Client: Which surface of the target does this antibody Fv cover? The target is a CDC48 N-terminal subdomain domain-containing protein from the TACK group, possibly just one domain of it.

Target sequence: MFDPISFIVGLPIKESKEKRSITLDSYAMTLLGVKEGDVVYATKGERFGILYSPEIELRVIGALPQDKGKKIVRLTSDVEEFRPGDTILVYTKS

Starting heavy and light chains: VH: QVQLVQSGAEVKKPGSSVKVSCKASGGTFSNYVISWVRQAPGQGLEWMGGILPIYGTTNYAQKFQGRVTITADESTSTAYMELSSLRSEDTAVYYCARYRQRKIGRKQYNTTALAIWGQGTTVTVSS VL: QSALTQPASVSASPGQSITISCTGTSSNIGGYIPVSWYQQHPGKAPKLLIFDDSKRASGVSHRFSGSKSGNTASLTISGLQAEDEADYYCASYDSDKQLVFGTGTKVTVL

Consultant: It covers a loop running from Glu46 to Glu55, with a largely hydrophobic middle of Phe48, Gly49, Ile50, Leu51 and Tyr52. Nearby it reaches the target's Asp3, Pro4, Glu80, Glu81, Leu89 and Tyr91. Numbering is sequential along each chain, with no antibody scheme applied. All the structures and binding outcomes we discuss are computed, and none is measured.

Client: With the starting design as the reference, what about heavy N59V, heavy N110M and light Y32N? Heavy Asn59 touches target Phe48, heavy Asn110 hydrogen-bonds to the target backbone at Gly49 and Leu51, and light Tyr32 meets target Glu80 and Glu81.

Consultant: Predicted binding is about the same, so the reference stays. Heavy Val59 loses Phe48, but heavy Met110 pairs its backbone with Gly49 and Leu51, and light Asn32 bonds to the Glu81 backbone. Gains and losses may cancel.

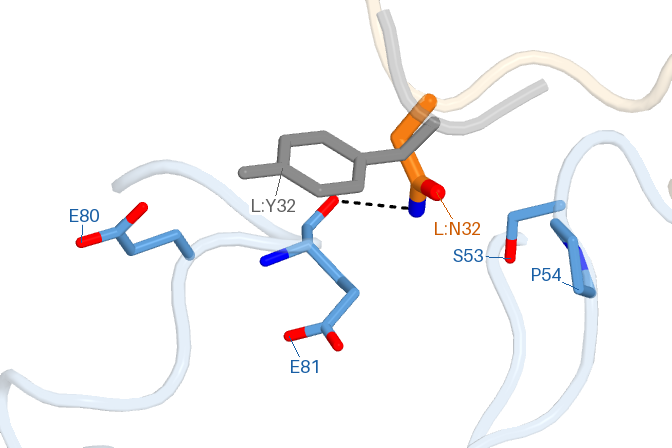
Light Y32N is shown with the old side chain gray, the new one orange, and target Ser53, Pro54, Glu80 and Glu81 blue. The close-ups each come from a single predicted structure, whose polar contacts are dashed; the text goes by what most predictions agree on, which may be fewer bonds.

Client: And light K97Y? The lysine lies against target Arg47 and Tyr52.

Consultant: This mutation is predicted to strengthen binding, and the variant becomes the reference. Tyrosine keeps both neighbours and adds target Phe48. It probably helps by removing a positive charge beside Arg47 while offering a ring to an aromatic patch.

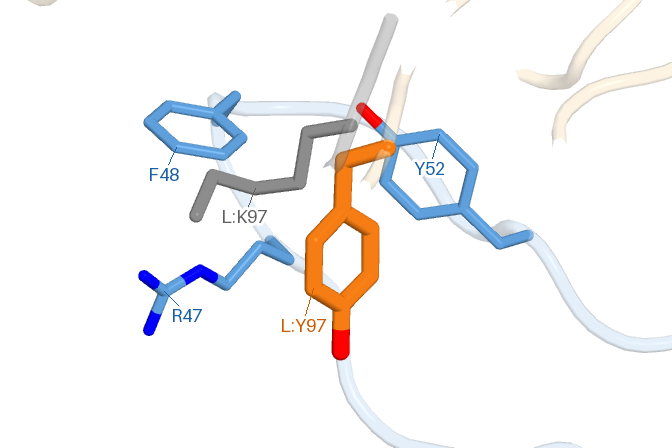
Light K97Y is shown beside target Arg47, Phe48 and Tyr52.

Client: How about heavy N59W, heavy R106V and light Y93L? Heavy Asn59 touches target Phe48, heavy Arg106 forms a salt bridge with target Asp3, and light Tyr93 rests on target Tyr52.

Consultant: Together they are predicted to weaken binding greatly. The variant cannot be placed reliably on the target, so its contacts are unknown. Crowding near Phe48, a missing salt bridge or poorer packing on Tyr52 could each contribute.

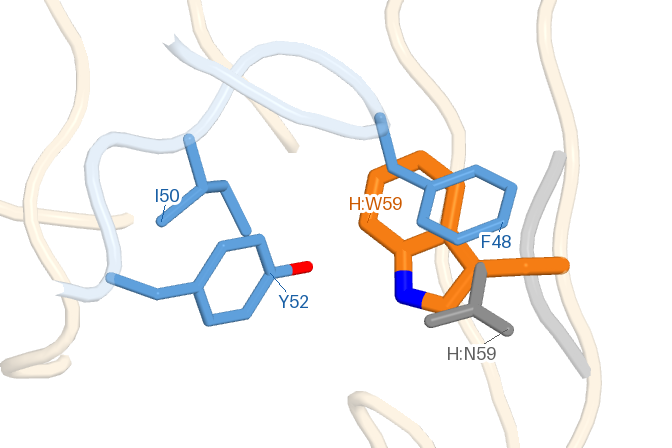
Heavy N59W is overlaid on the reference pose, near target Phe48, Ile50 and Tyr52.

Client: What does heavy N110W do alone? The asparagine lies against target Ile50, besides bonding to Gly49 and Leu51.

Consultant: It is predicted to weaken binding sharply. Tryptophan makes backbone bonds with Gly49 and Leu51 but leaves Ile50, and heavy Asn59 loses target Phe48. Methionine kept the Ile50 contact and seemed tolerated alongside other mutations, so the likely trouble is the bulky, rigid ring.

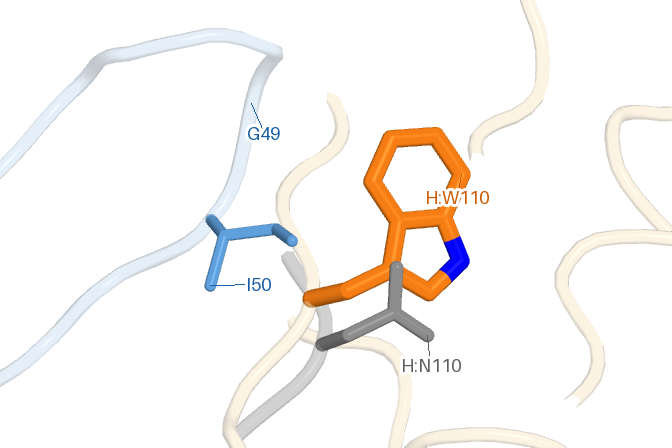
Heavy N110W appears with target Gly49 and Ile50.

Client: Heavy Lys107 has no consistent partner on the target. What happens with K107R?

Consultant: Binding is predicted to stay essentially level, and the mutation is not kept. Arginine does form a salt bridge with target Glu46. Perhaps that pairing only just repays the cost of shedding water and fixing a flexible side chain.

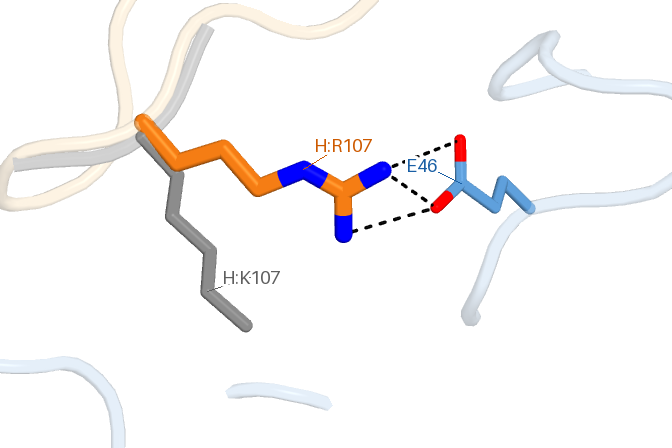
Heavy K107R is drawn with target Glu46.

Client: Suppose the heavy chain takes Y99V, I104W and T112Y. Its Tyr99 touches target Ile50, its Ile104 meets target Pro4 and Tyr91, and its Thr112 lies on target Tyr52.

Consultant: That combination is predicted to weaken binding severely, and no trustworthy arrangement of the complex emerges. Shrinking one packing residue while enlarging two others may spoil the fit of heavy CDR3, though the effects cannot be separated.

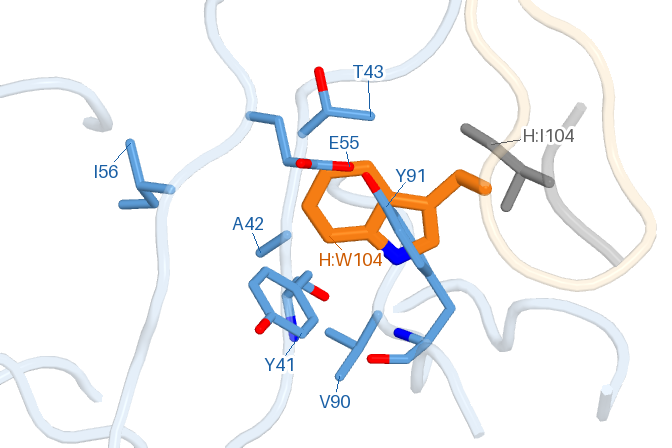
Heavy I104W is laid onto the reference pose, among target residues including Tyr41, Glu55, Ile56 and Tyr91.

Client: And light P34Y? The proline sits against target Ser53 and Pro54.

Consultant: The mutation is predicted to strengthen binding, so it joins light K97Y in the reference. Tyrosine covers those residues and target Tyr52, and its backbone hydrogen-bonds to that of Tyr52. Heavy Thr112 also gains a backbone bond with target Leu51. Proline has no amide hydrogen to donate, so replacing it plausibly allows the pairing with Tyr52.

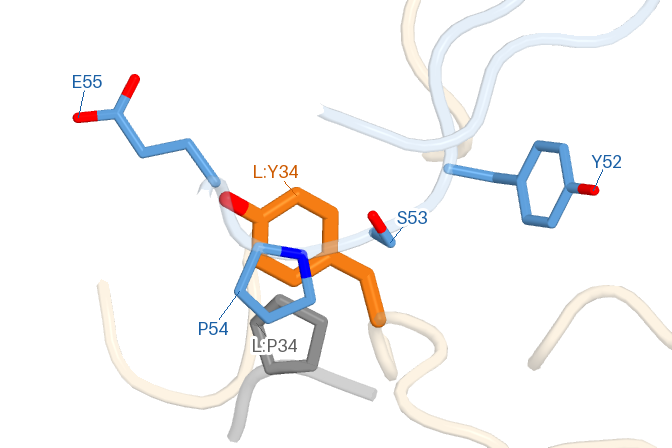
Light P34Y is shown alongside target Tyr52, Ser53, Pro54 and Glu55.

Client: What about light Y32A? That tyrosine now contacts target Pro54, Ile56, Glu81 and Phe82, and hydrogen-bonds to the Glu55 backbone.

Consultant: Alanine is predicted to weaken binding by a wide margin. It only grazes target Ser53 and Pro54, probably leaving the ring's space empty. Asparagine seemed tolerated here earlier, but it could still hydrogen-bond, and it came with other mutations in a design where the tyrosine sat differently.

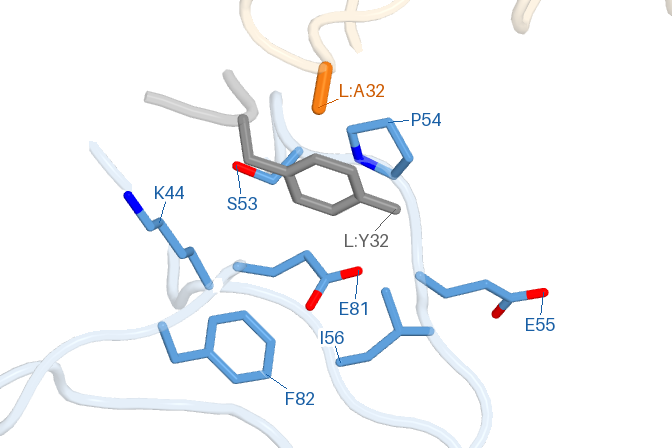
Light Y32A appears with target residues including Pro54, Glu55, Ile56, Glu81 and Phe82.

Client: How do heavy V33Y, heavy Y55L and light Y34S fare? Heavy Val33 touches target Ile50, heavy Tyr55 makes no lasting contact, and light Tyr34 spans target Tyr52 to Pro54.

Consultant: They are predicted to strengthen binding, and all three enter the reference. Heavy Tyr33 reaches target Phe48 as well as Ile50, while heavy Leu55 has no regular partner. Light Ser34 touches Ser53 and keeps the backbone bond with Tyr52, so that bond needs no ring. The added packing on Phe48 may help, but no mutation can be credited alone.

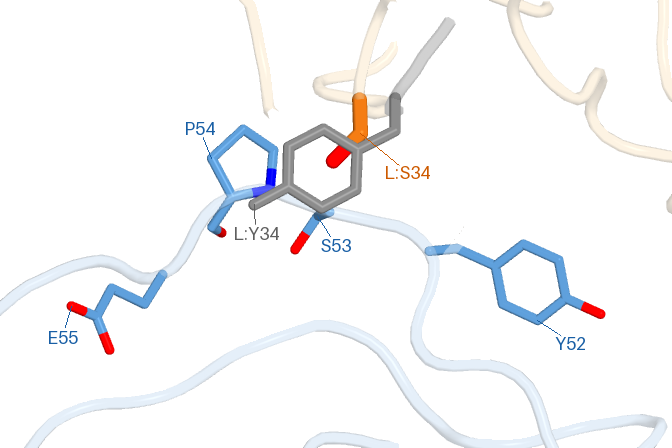
Light Y34S is drawn beside target Tyr52, Ser53, Pro54 and Glu55.

Client: Consider heavy Y33V, light S34P and light Y97P. The first two positions have the contacts you just described, and light Tyr97 lies against target Arg47, Phe48 and Tyr52.

Consultant: Predicted binding weakens greatly. Heavy Val33 gives up Phe48, light Pro34 lacks the backbone bond with Tyr52, and light Pro97 no longer reaches Arg47. These losses probably add up, in unknown shares.

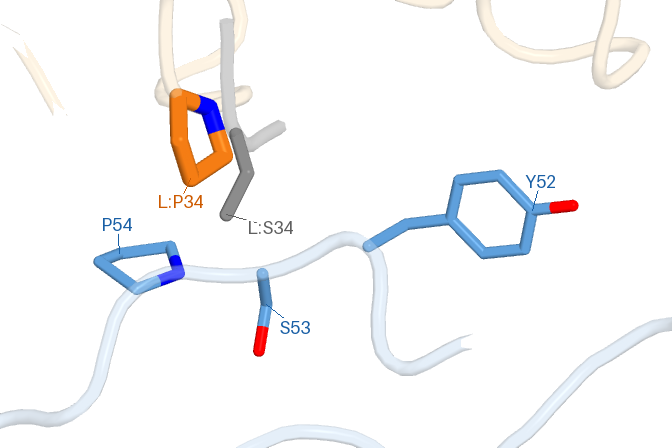
Light S34P is shown near target Tyr52, Ser53 and Pro54.

Client: What of heavy T112I, where the threonine rests on target Tyr52?

Consultant: It is predicted to weaken binding, so threonine stays. Isoleucine still touches Tyr52, and heavy Asn110 even gains a backbone bond with target Gly49. The contacts don't explain this result, though the site may prefer something small and polar.

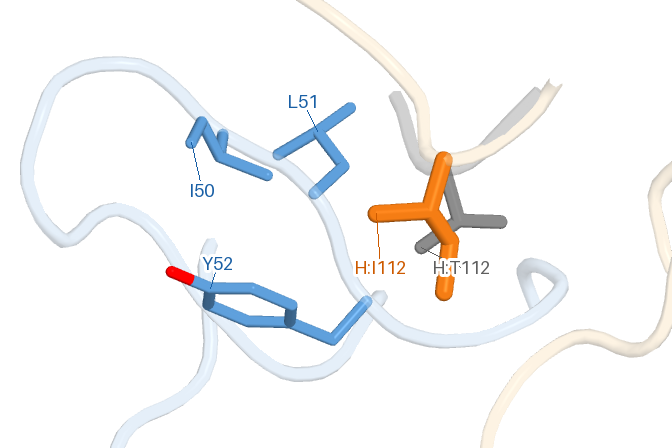
Heavy T112I appears beside target Ile50, Leu51 and Tyr52.

Client: And heavy N59Y, heavy R106H and light Y93F? Heavy Asn59 meets target Phe48, heavy Arg106 now just brushes target Met1 and Asp3, and light Tyr93 touches target Tyr52.

Consultant: This set is predicted to weaken binding drastically. The antibody shifts on the target, none of the new residues holds a contact, and heavy Tyr33 and Thr57 both lose Phe48. As with the earlier tryptophan, a large ring at heavy position 59 may crowd that region, but the other two positions changed both times too.

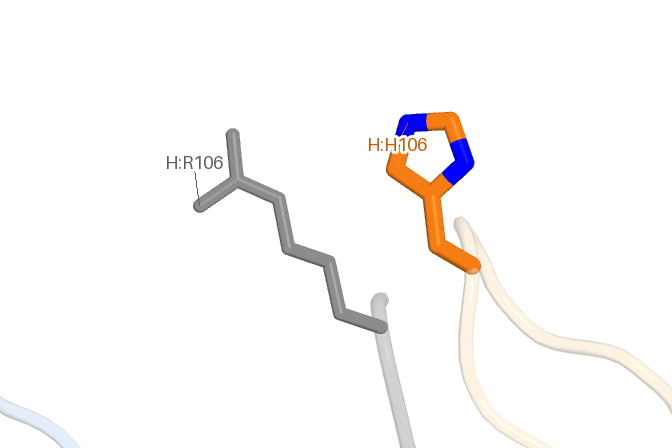
Heavy R106H is shown with the reference binder laid onto the new pose and no target residue close enough to draw.

Client: What does light S34E do? The serine touches target Ser53 and pairs with the Tyr52 backbone.

Consultant: Glutamate is predicted to weaken binding a great deal. The backbone bond survives while the Ser53 contact goes, so that bond alone is not enough. Since both tyrosine and serine fit, charge is a likelier cause than size: a carboxylate may be costly to bury here.

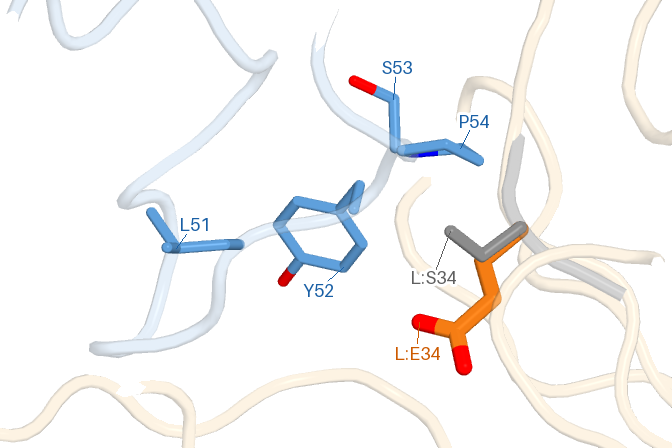
Light S34E is drawn with target Leu51, Tyr52, Ser53 and Pro54.

Client: How about K107R, Y109W and T112Y, all heavy? Lys107 skims target Asp3, Tyr109 nestles against target Pro4, Leu51 and Leu89, and Thr112 touches target Tyr52.

Consultant: They are predicted to weaken binding, and the reference stands. Heavy Arg107 finds no stable partner, and heavy Trp109 keeps the tyrosine's neighbours. Heavy Tyr112 trades Tyr52 for a backbone bond with Leu51, while heavy Asn110 loses its bond to target Gly49. Enlarging position 112 is a plausible cause, given the isoleucine result, but it is not isolated here.

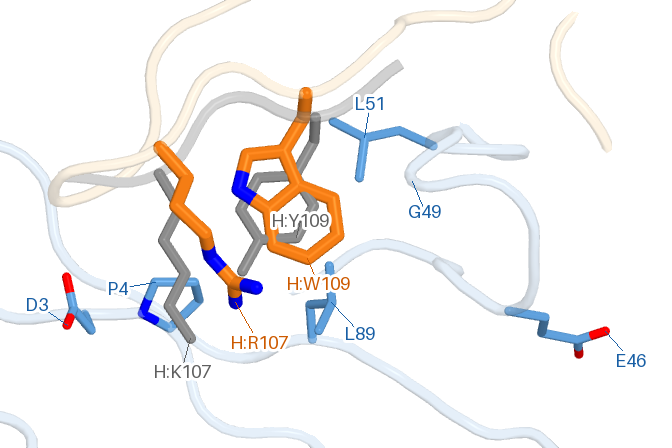
Heavy Y109W and K107R appear with target Asp3, Pro4, Glu46, Gly49, Leu51 and Leu89.

Client: And heavy G105I, heavy Y109M and light I33E? Heavy Gly105 grazes target Met1 to Asp3, heavy Tyr109 has that same hydrophobic site, and light Ile33 lightly meets target Lys44, Tyr52 and Pro54.

Consultant: Binding is predicted to weaken severely, with no dependable structure to read contacts from. Possible causes include losing glycine's flexibility, removing the ring from that site and putting a charge in place of isoleucine.

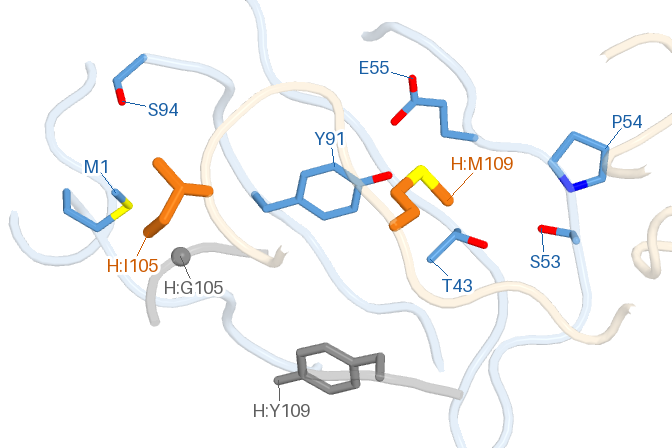
Heavy Y109M and G105I are overlaid on the reference pose, with target residues including Met1, Pro54, Glu55 and Tyr91.

Client: Which design comes out best overall?

Consultant: The current reference, which differs from the start by heavy V33Y, heavy Y55L, light P34S and light K97Y. Together these are predicted to strengthen binding greatly, and the interface is modelled with confidence.

Its sequence: VH: QVQLVQSGAEVKKPGSSVKVSCKASGGTFSNYYISWVRQAPGQGLEWMGGILPILGTTNYAQKFQGRVTITADESTSTAYMELSSLRSEDTAVYYCARYRQRKIGRKQYNTTALAIWGQGTTVTVSS VL: QSALTQPASVSASPGQSITISCTGTSSNIGGYISVSWYQQHPGKAPKLLIFDDSKRASGVSHRFSGSKSGNTASLTISGLQAEDEADYYCASYDSDYQLVFGTGTKVTVL

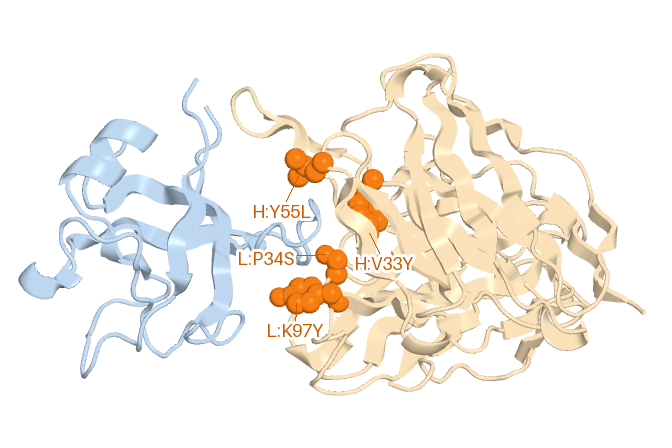
The whole final complex is shown with the target pale blue, the binder pale orange and the side chains that differ from the start as orange spheres.

Client: So what does this target want from a binder?

Consultant: The predictions favor aromatic side chains around the target's Phe48, Ile50 and Tyr52, supplied by heavy Tyr33 and Tyr99 and light Tyr93 and Tyr97. They also favor pairing with that loop's backbone, through heavy Asn110 and an uncharged residue such as serine or tyrosine at light position 34. On the flanks, light Tyr32 fills the space by target Pro54, Ile56 and Phe82. The best design also keeps heavy Ile104 and Tyr109 on the hydrophobic patch around target Pro4, and heavy Arg102 paired with target Glu55, though none of these is varied alone.

The predictions disfavor lysine at light 97, alanine at light 32, proline or glutamate at light 34, tryptophan at heavy 110 and extra bulk at heavy 112. Large rings at heavy 59 are suspect too, on evidence from combined mutations only. An added salt bridge to target Glu46 brings no clear predicted gain, so close packing and backbone pairing along the loop look like the better priorities.